Designing a nanobody against an archaeal ArsR-type helix-turn-helix protein

The chemical problem at this site is a mixed surface, where nonpolar side chains on short strands lie beside loops rich in polar and charged groups. A binder must cover the former while replacing the hydrogen bonds to water that it takes from the latter. The target is an archaeal HTH arsR-type domain-containing protein, and the binder is a nanobody. All structures and binding effects here are inferred by computation, not observed in experiments.

Target sequence: MNYFICMDYDMLAFVKDGKYRIKVLQYLRDNPRLSSEIASYLAIKPASTSRILRDLKDKGLVNSISENTRTVLYSLSDKGKKILEVLK

Starting nanobody: EVQLVESGGGLVQPGGSLRLSCAASGYTSSIDIMGWYRQAPGKGREFVAAITRGGSTTYADSVKGRFTISRDNSKNTVYLQMNSLRAEDTAVYYCAALGGGSYPSLYWGQGTQVTVSS

Backbone model:
């Protein structure tokens, strides 16, 4: 079995270090989600959701498309998918 | 308040192509993102592709390189060009309008059947 994981250990620590980071990545596994959907799913304020998503995006774990700041659709990046497969 | 009508589904052989259309009507100024989802027998509804009014796109991995989403803002219409069709693409395809208005929401069309015969 050839299984290559191109992840550094600092990225795994980053994802594990936070109440919501893993939960957001898991919620995005099957489908993209609006930022408002993510806030509702986590039961937290929009500002807190935006900070979590900004941090995940800065690390290349999620991608987004938007027309405006109110309507942002987030999806799991290839890197984000790989890190979820490693986390057990 | 927003109505979505899909068309263009049908029966096609593996390797073939289809082009789906979805016309939006009603309060269309509230629609920021349009997209396509699909539901195969025995599966949940899965994301296919989305496009913003400005033309930014995202695709499910399973369709990248084979499907292309586009939109004509003057007609409030979104298209899905499906090439290199496979049996696993068989599903009811739903047009979706995402976001917009006072509350972000997800509007659905009634769906159009795509069948890829083996």
């Amino acid at each position: 079995m050839n299984y290559f994981i191109c992840m550094d250990y600092d990225m795994l620590a980053f994802v594990k270090d936070g109440k919501y980071r893993i939960k957001v990545l898991q919620y995005l596994r099957d489908n993209p989600r609006l930022s408002s959907e993510i806030a509702s799913y986590l039961a937290i304020k929009p500002a807190s959701t935006s900070r979590i998503l900004r941090d995940l995006k800065d690390k290349g774990l999620v991608n987004s498309i938007s027309e405006n700041t109110r309507t942002v659709l987030y999806s799991l990046s290839d890197k984000g998918k790989k890190i979820l497969e490693v986390l057990k | 308040e927003v109505q979505l009508v899909e068309s263009g589904g049908g029966l096609v052989q593996p390797g073939g192509s289809l082009r789906l259309s979805c016309a939006a009507s009603g309060y269309t100024s509230s629609i920021d993102i349009m997209g396509w989802y699909r539901q195969a027998p025995g599966k949940g509804r899965e994301f296919v592709a989305a496009i913003t009014r400005g033309g930014s796109t995202t695709y499910a991995d399973s369709v990248k390189g084979r499907f292309t989403i586009s939109r004509d803002n003057s007609k409030n219409t979104v298209y899905l060009q499906m090439n290199s069709l496979r049996a696993e693409d068989t599903a009811v395809y739903y047009c979706a309008a995402l976001g917009g208005g006072s509350y972000p929401s997800l509007y659905w069309g009634q769906g159009t059947q795509v069948t890829v015969s083996s």

Residues are numbered sequentially along each chain, without an antibody numbering scheme. At the start, the nanobody's CDR1 meets target Asn68 and Thr71, CDR2 lies along target Ile65 to Glu67, and CDR3 touches target Leu34. In the framework, Phe47 contacts target Asn31 and Pro32, and Asp61 forms a salt bridge with target Lys81. Each round applies swaps to the baseline, meaning the best design so far.

In round 1, if L98M is applied to the binder, binding is predicted to go up. Leu98 in CDR3 packs against target Leu34, whereas methionine keeps that contact and also reaches target Leu73. The backbone of framework Arg45 gains a hydrogen bond to target Asn31. The longer, unbranched side chain probably fits between the target leucines more easily. Met98 enters the baseline.

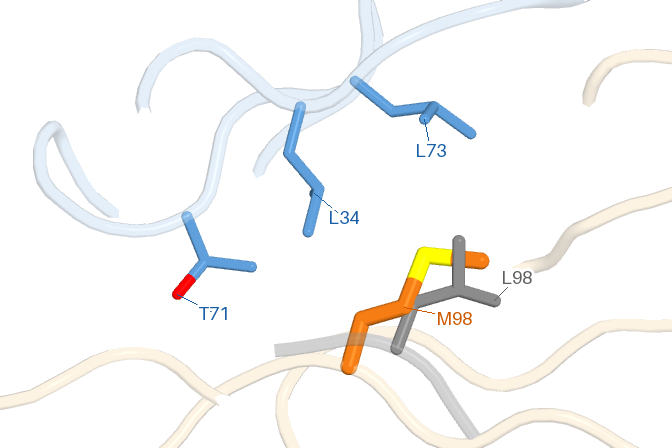
L98M near target Leu34, Thr71 and Leu73, with the old side chain in gray, the new one in orange and target residues in blue. Only one of the repeated predictions is pictured each time, with dashes for its possible hydrogen bonds; the text follows the consensus of the predictions, so the two can differ.

Round 2 combines G54S, G101F, S102D and S105R, and the predicted effect on affinity is beneficial. In CDR2, Ser54 keeps the backbone hydrogen bond that glycine makes to target Glu67 and adds one from its hydroxyl, a natural partner for a carboxylate. In CDR3, positions 101 and 102 only graze target Arg70 before and after, Arg105 comes into faint contact with target Leu34, and the Gly100 backbone gains a bond to Arg70. The credit cannot be divided among the swaps, and all four are carried forward.

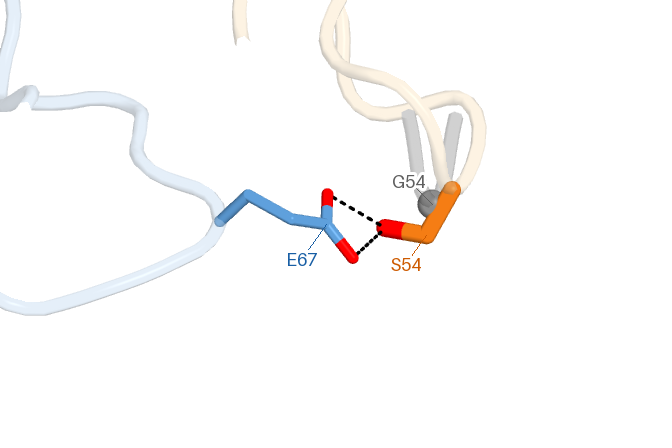
G54S beside target Glu67.

Round 3 tests D32E, which roughly matches the baseline in predicted binding. Asp32 in CDR1 hydrogen-bonds to target Asn68 and Thr71. Glutamate keeps the Asn68 bond and still rests against Thr71, but no longer bonds to it. The longer acid appears to be tolerated without adding anything, so Asp32 stays.

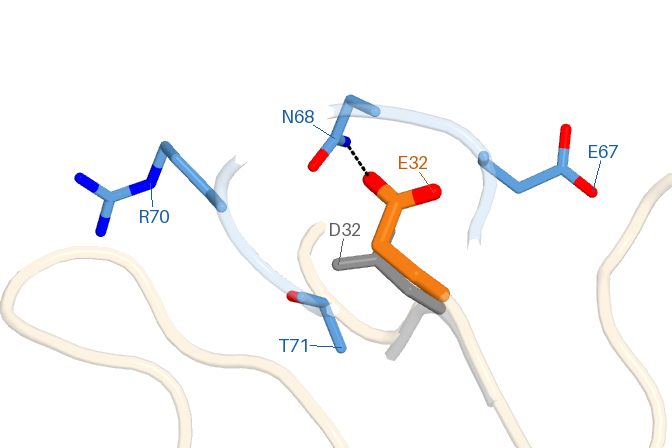
D32E with target Glu67, Asn68, Arg70 and Thr71.

In round 4, should M98L and F101G be adopted, the target is expected to be held far more weakly. Leu98 reaches only target Leu34, giving up Leu73, while position 101 merely brushes target Arg70 either way. Binder Gly100 loses its backbone bond to Arg70, and binder Pro104 loses its backbone bond to target Ser36 and its packing on Thr71. CDR3 seems to loosen, although this pair alone cannot show which reversal is responsible. Neither is kept.

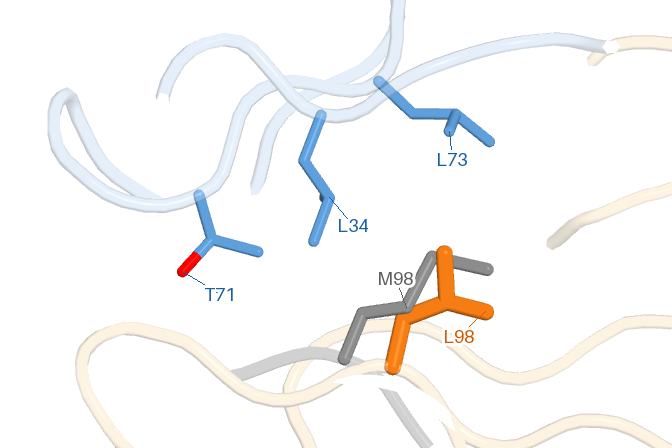
M98L with target Leu34, Thr71 and Leu73.

In round 5, the I33T variant's computed affinity declines sharply relative to the baseline. Ile33 in CDR1 packs against target Ile65 and Thr71, and with threonine no reliable bound structure emerges. Threonine is also branched, but it is shorter and polar, so it probably leaves this nonpolar contact poorly filled. Ile33 is retained.

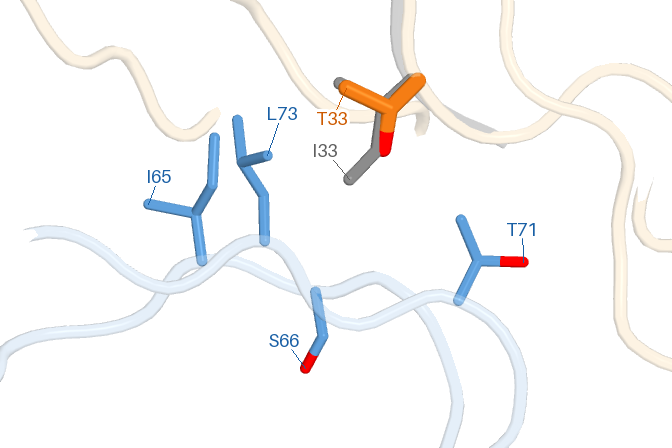
I33T laid onto the earlier design's pose, with target Ile65, Ser66, Thr71 and Leu73.

If L106D is applied in round 6, binding is predicted to go down. Leu106 in CDR3 lies against target Leu34 and Glu37, while aspartate makes no lasting contact. Binder Ile33 also loses target Ile65, Met98 loses target Leu73, and Arg45 loses its bond to target Asn31. A carboxylate is plausibly unwelcome between a leucine and another acid. The baseline is unchanged.

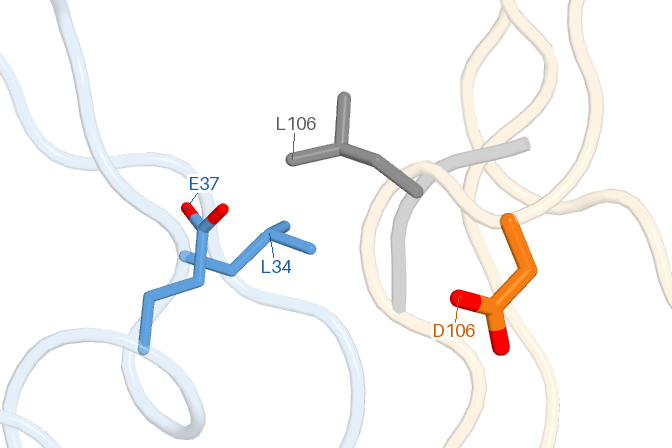
L106D with target Leu34 and Glu37.

Round 7 pairs M98F with G99W, and the modelled effect on affinity is strongly detrimental. Phe98 keeps target Leu34 but misses Leu73, and Trp99 gives up the light touch that glycine has on target Thr71. The binder's Ile33 contact with Ile65 disappears, as do its backbone bonds from Arg45 to Asn31 and from Gly100 to Arg70. Adjacent rigid rings may distort CDR3, but their effects are not separated. Both are discarded.

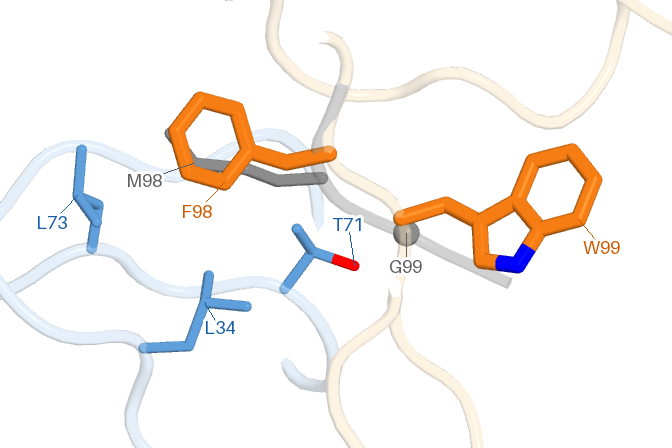
M98F and G99W with target Leu34, Thr71 and Leu73.

Round 8 makes M98L by itself, and the variant underperforms the baseline by a wide predicted margin. Leucine again holds target Leu34 without reaching Leu73. This swap is therefore sufficient for a loss like that of round 4, which leaves the value of Phe101 unresolved. Methionine's reach appears to matter more than hydrophobicity alone, and Met98 stays.

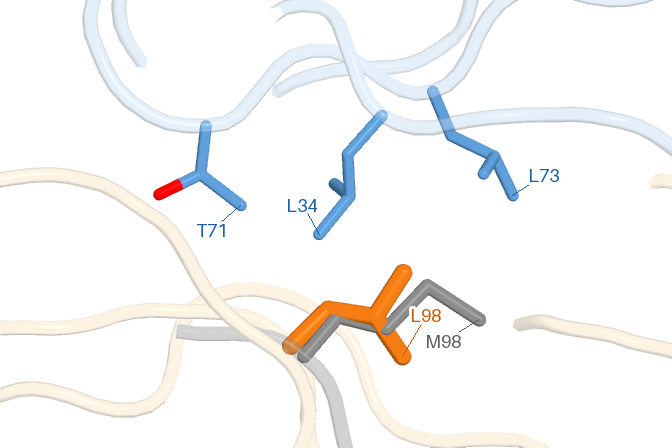
M98L alone, with target Leu34, Thr71 and Leu73.

Should D32A and M98L be adopted in round 9, the target is predicted to be held much more weakly. Ala32 cannot hydrogen-bond to target Asn68 or Thr71 and rests on Glu67 instead, while Leu98 lacks the Leu73 contact. The nanobody shifts: its Ile33 leaves Thr71 for Ser66, and its Arg45 and Phe47 lose their bonds to Asn31. Binder Tyr37 meets target Pro32, but binder Glu46 approaches the like-charged target Asp78. Since M98L is already costly, the share due to alanine is unknown. The pair is set aside.

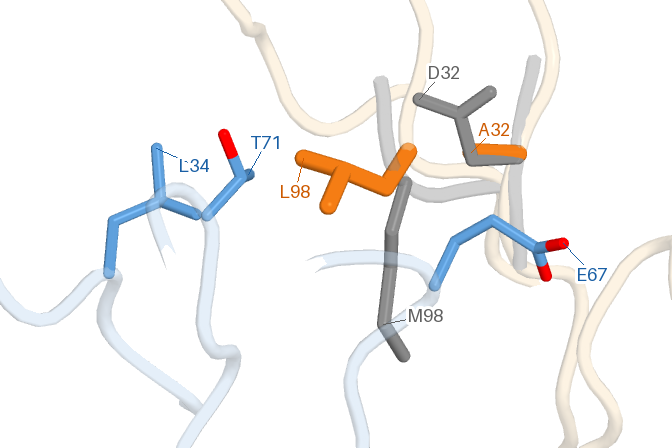
M98L and D32A, with the old binder laid onto the new pose, near target Leu34, Glu67 and Thr71.

In round 10, the Y103N variant's computed affinity is about on par with the baseline. Tyr103 in CDR3 packs against target Ser36 and hydrogen-bonds to its backbone, whereas asparagine only skims that residue. The contacts do not explain why this loss costs so little. Tyr103 remains, although its ring appears dispensable.

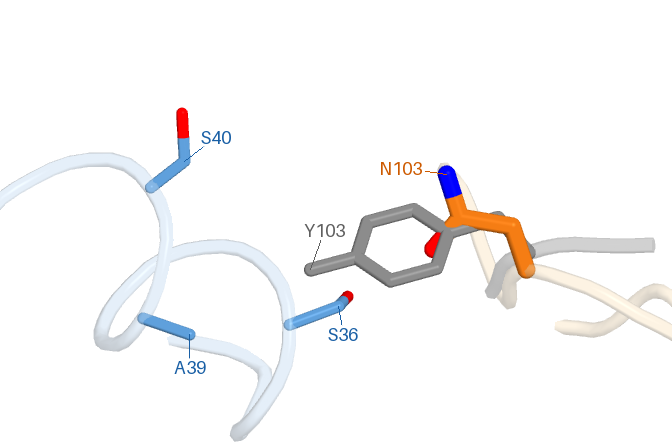
Y103N with target Ser36, Ala39 and Ser40.

If D32W, G100R, F101W and P104I are applied in round 11, binding is expected to fall steeply. In the baseline, Asp32 bonds to target Asn68 and Thr71, Gly100 bonds to Arg70, Phe101 grazes Arg70, and Pro104 contacts Ser36, Arg70 and Thr71. The variant has no dependable placement on the target. Crowding, a positive charge near Arg70 and the loss of proline's rigidity are all possible causes. None of the swaps is kept.

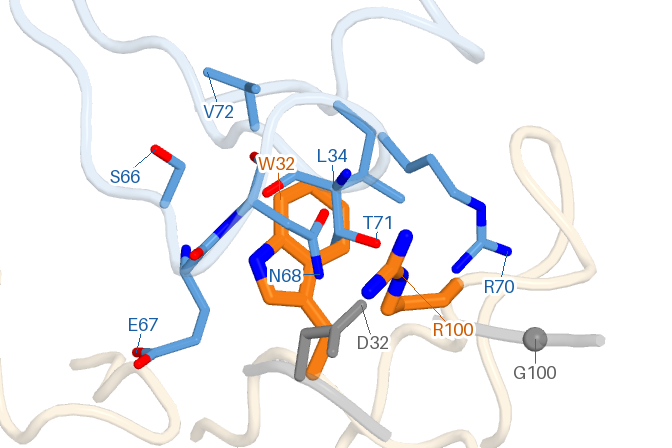
D32W and G100R laid onto the earlier design's pose, with target Leu34 and the stretch from Ser66 to Val72.

Round 12 introduces T58L and L106H, with a beneficial predicted effect on affinity. Thr58 in CDR2 packs on target Ile65, whereas leucine extends to target Pro32, Leu73 and Ser75. His106 keeps the Leu34 contact but not the one with Glu37, and framework Phe47 stops packing on target Asn31. Broader nonpolar coverage by Leu58, beside the same Leu73 that binder Met98 reaches, is a plausible explanation, though neither swap is tested alone. Both join the baseline.

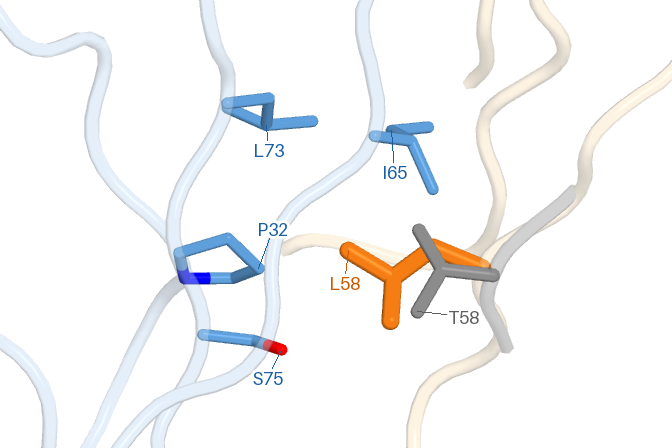
T58L with target Pro32, Ile65, Leu73 and Ser75.

Round 13 tests L58V with R105Y, a set that falls short of the baseline in predicted binding. Val58 leaves target Pro32, Leu73 and Ser75 and returns to Ile65, much like the similarly shaped threonine. Tyr105 packs on target Ser36 and Glu37 where arginine only brushes Leu34, but binder Gly100 and Phe101 lose their backbone bonds to target Arg70. Either shorter reach at 58 or a disturbed CDR3 could outweigh the new packing. The baseline stands.

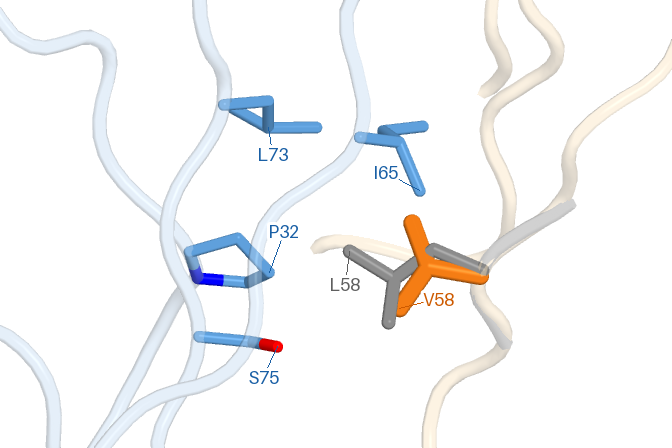
L58V with target Pro32, Ile65, Leu73 and Ser75.

In round 14, should T52R and H106R be adopted, the modelled hold on the target becomes far weaker. Thr52 in CDR2 fits against target Ile65, Ser66 and Glu67 and hydrogen-bonds to Glu67, while His106 rests on Leu34. The variant yields no trustworthy complex. Although acidic target residues lie near both positions, arginine may be too long for the snug site at 52 or too polar for Leu34. Both swaps are dropped.

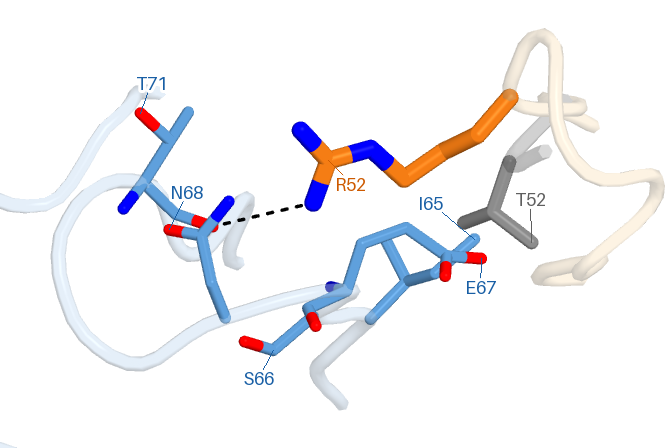
T52R with target Ile65, Ser66, Glu67, Asn68 and Thr71.

In round 15, the variant with R53G, L58V, M98K and D102Y declines greatly in computed affinity. The swaps affect Arg53, which contacts target Glu67, the nonpolar pair Leu58 and Met98, and Asp102, whose backbone now bonds to target Arg70. No binding mode is predicted with confidence. Placing a lysine charge against target Leu34 and Leu73 is a likely liability, but it is not isolated. The baseline is retained.

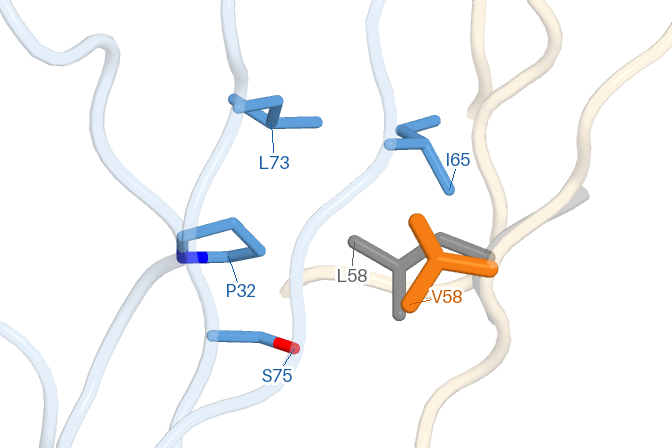
The L58V swap of this set, with target Pro32, Ile65, Leu73 and Ser75.

If S56W is applied in round 16, binding is predicted to drop sharply. Ser56 in CDR2 sits against target Ile65, yet the much larger tryptophan only grazes Ile65 and Ser66. Binder Ile33 loses Ile65, Thr52 loses its packing on Glu67, and Phe101 loses its backbone bond to Arg70. The indole probably props the surfaces apart, so Ser56 stays.

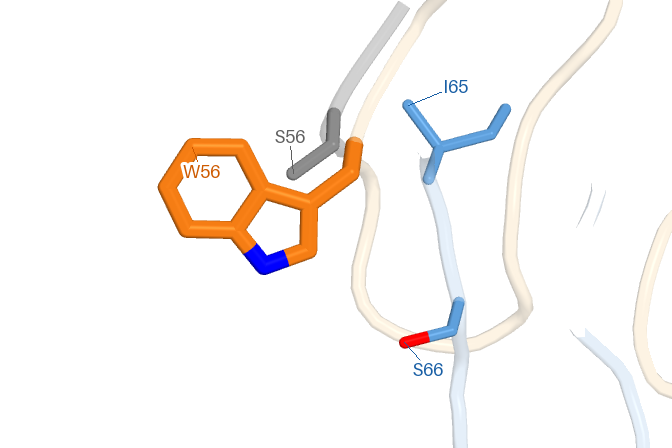
S56W with target Ile65 and Ser66.

Round 17 combines D32L, S54A, G100W and R105Y, and the expected effect on affinity is severely detrimental. Leu32 packs on target Glu67 and Thr71 in place of aspartate's hydrogen bonds, and Ala54 loses serine's bonds to Glu67. Trp100 trades a backbone bond to target Arg70 for packing, while Tyr105 finds no stable partner. Binder Ile33 also leaves Ile65, and the backbone bonds from Phe101 to Arg70 and Pro104 to Ser36 vanish. Taken together, the result suggests that nonpolar contact is a poor substitute for hydrogen bonding along this loop. The set is not adopted.

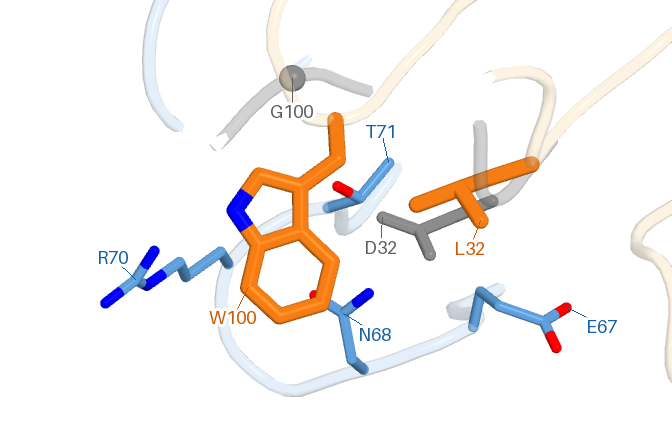
D32L and G100W with target Glu67, Asn68, Arg70 and Thr71.

Round 18 makes D32T, I33Q, L58V and D102E, which together trail far behind the baseline in predicted binding. The original residues bond to target Asn68 and Thr71, cover Ile65, span Pro32 to Ser75 across the nonpolar patch, and bond to Arg70, respectively. The variant cannot be placed reliably. A polar residue at 33 echoes round 5, but the other swaps may contribute. The baseline is unchanged.

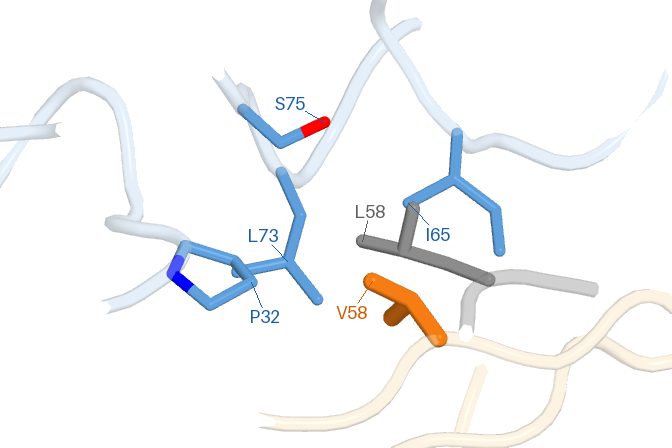
L58V as made in this variant, with target Pro32, Ile65, Leu73 and Ser75.

The best design overall is the round 12 baseline, carrying G54S, T58L, L98M, G101F, S102D, S105R and L106H. Its predicted binding is far better than that of the starting nanobody, and its interface is modelled with confidence.

Final nanobody: EVQLVESGGGLVQPGGSLRLSCAASGYTSSIDIMGWYRQAPGKGREFVAAITRSGSTLYADSVKGRFTISRDNSKNTVYLQMNSLRAEDTAVYYCAAMGGFDYPRHYWGQGTQVTVSS

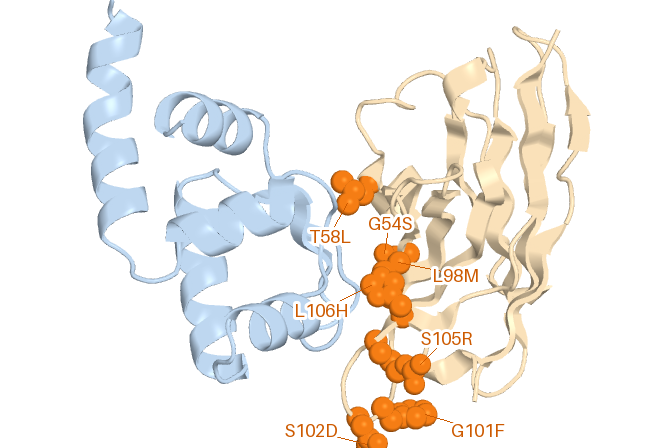
The final complex, with the target in pale blue, the binder in pale orange and side chains that differ from the start as orange spheres.

For this target, the predictions favor well-fitted nonpolar side chains bordered by hydrogen bonds. The clearest preferences are for binder Met98, spanning target Leu34 and Leu73, and binder Ile33, covering Ile65 and Thr71. Leucine at 58 appears to extend that coverage to Pro32 and Ser75, although the evidence comes from combined swaps. Position 106 accommodates leucine or histidine against Leu34.

Along the target's polar loop, the favored designs have an acid at binder position 32 for Asn68, small hydroxyl residues at 52 and 54 flanking Arg53 for Glu67, and a CDR3 backbone at 100 to 102 that bonds to Arg70. They also keep Pro104 against target Ser36 and the framework contacts with Asn31 and Lys81, while position 103 tolerates a smaller residue. The predictions argue against leucine at 98, threonine at 33, aspartate at 106 and tryptophan at 56 and, less directly, against bulky residues at 32, 52, 99 and 100.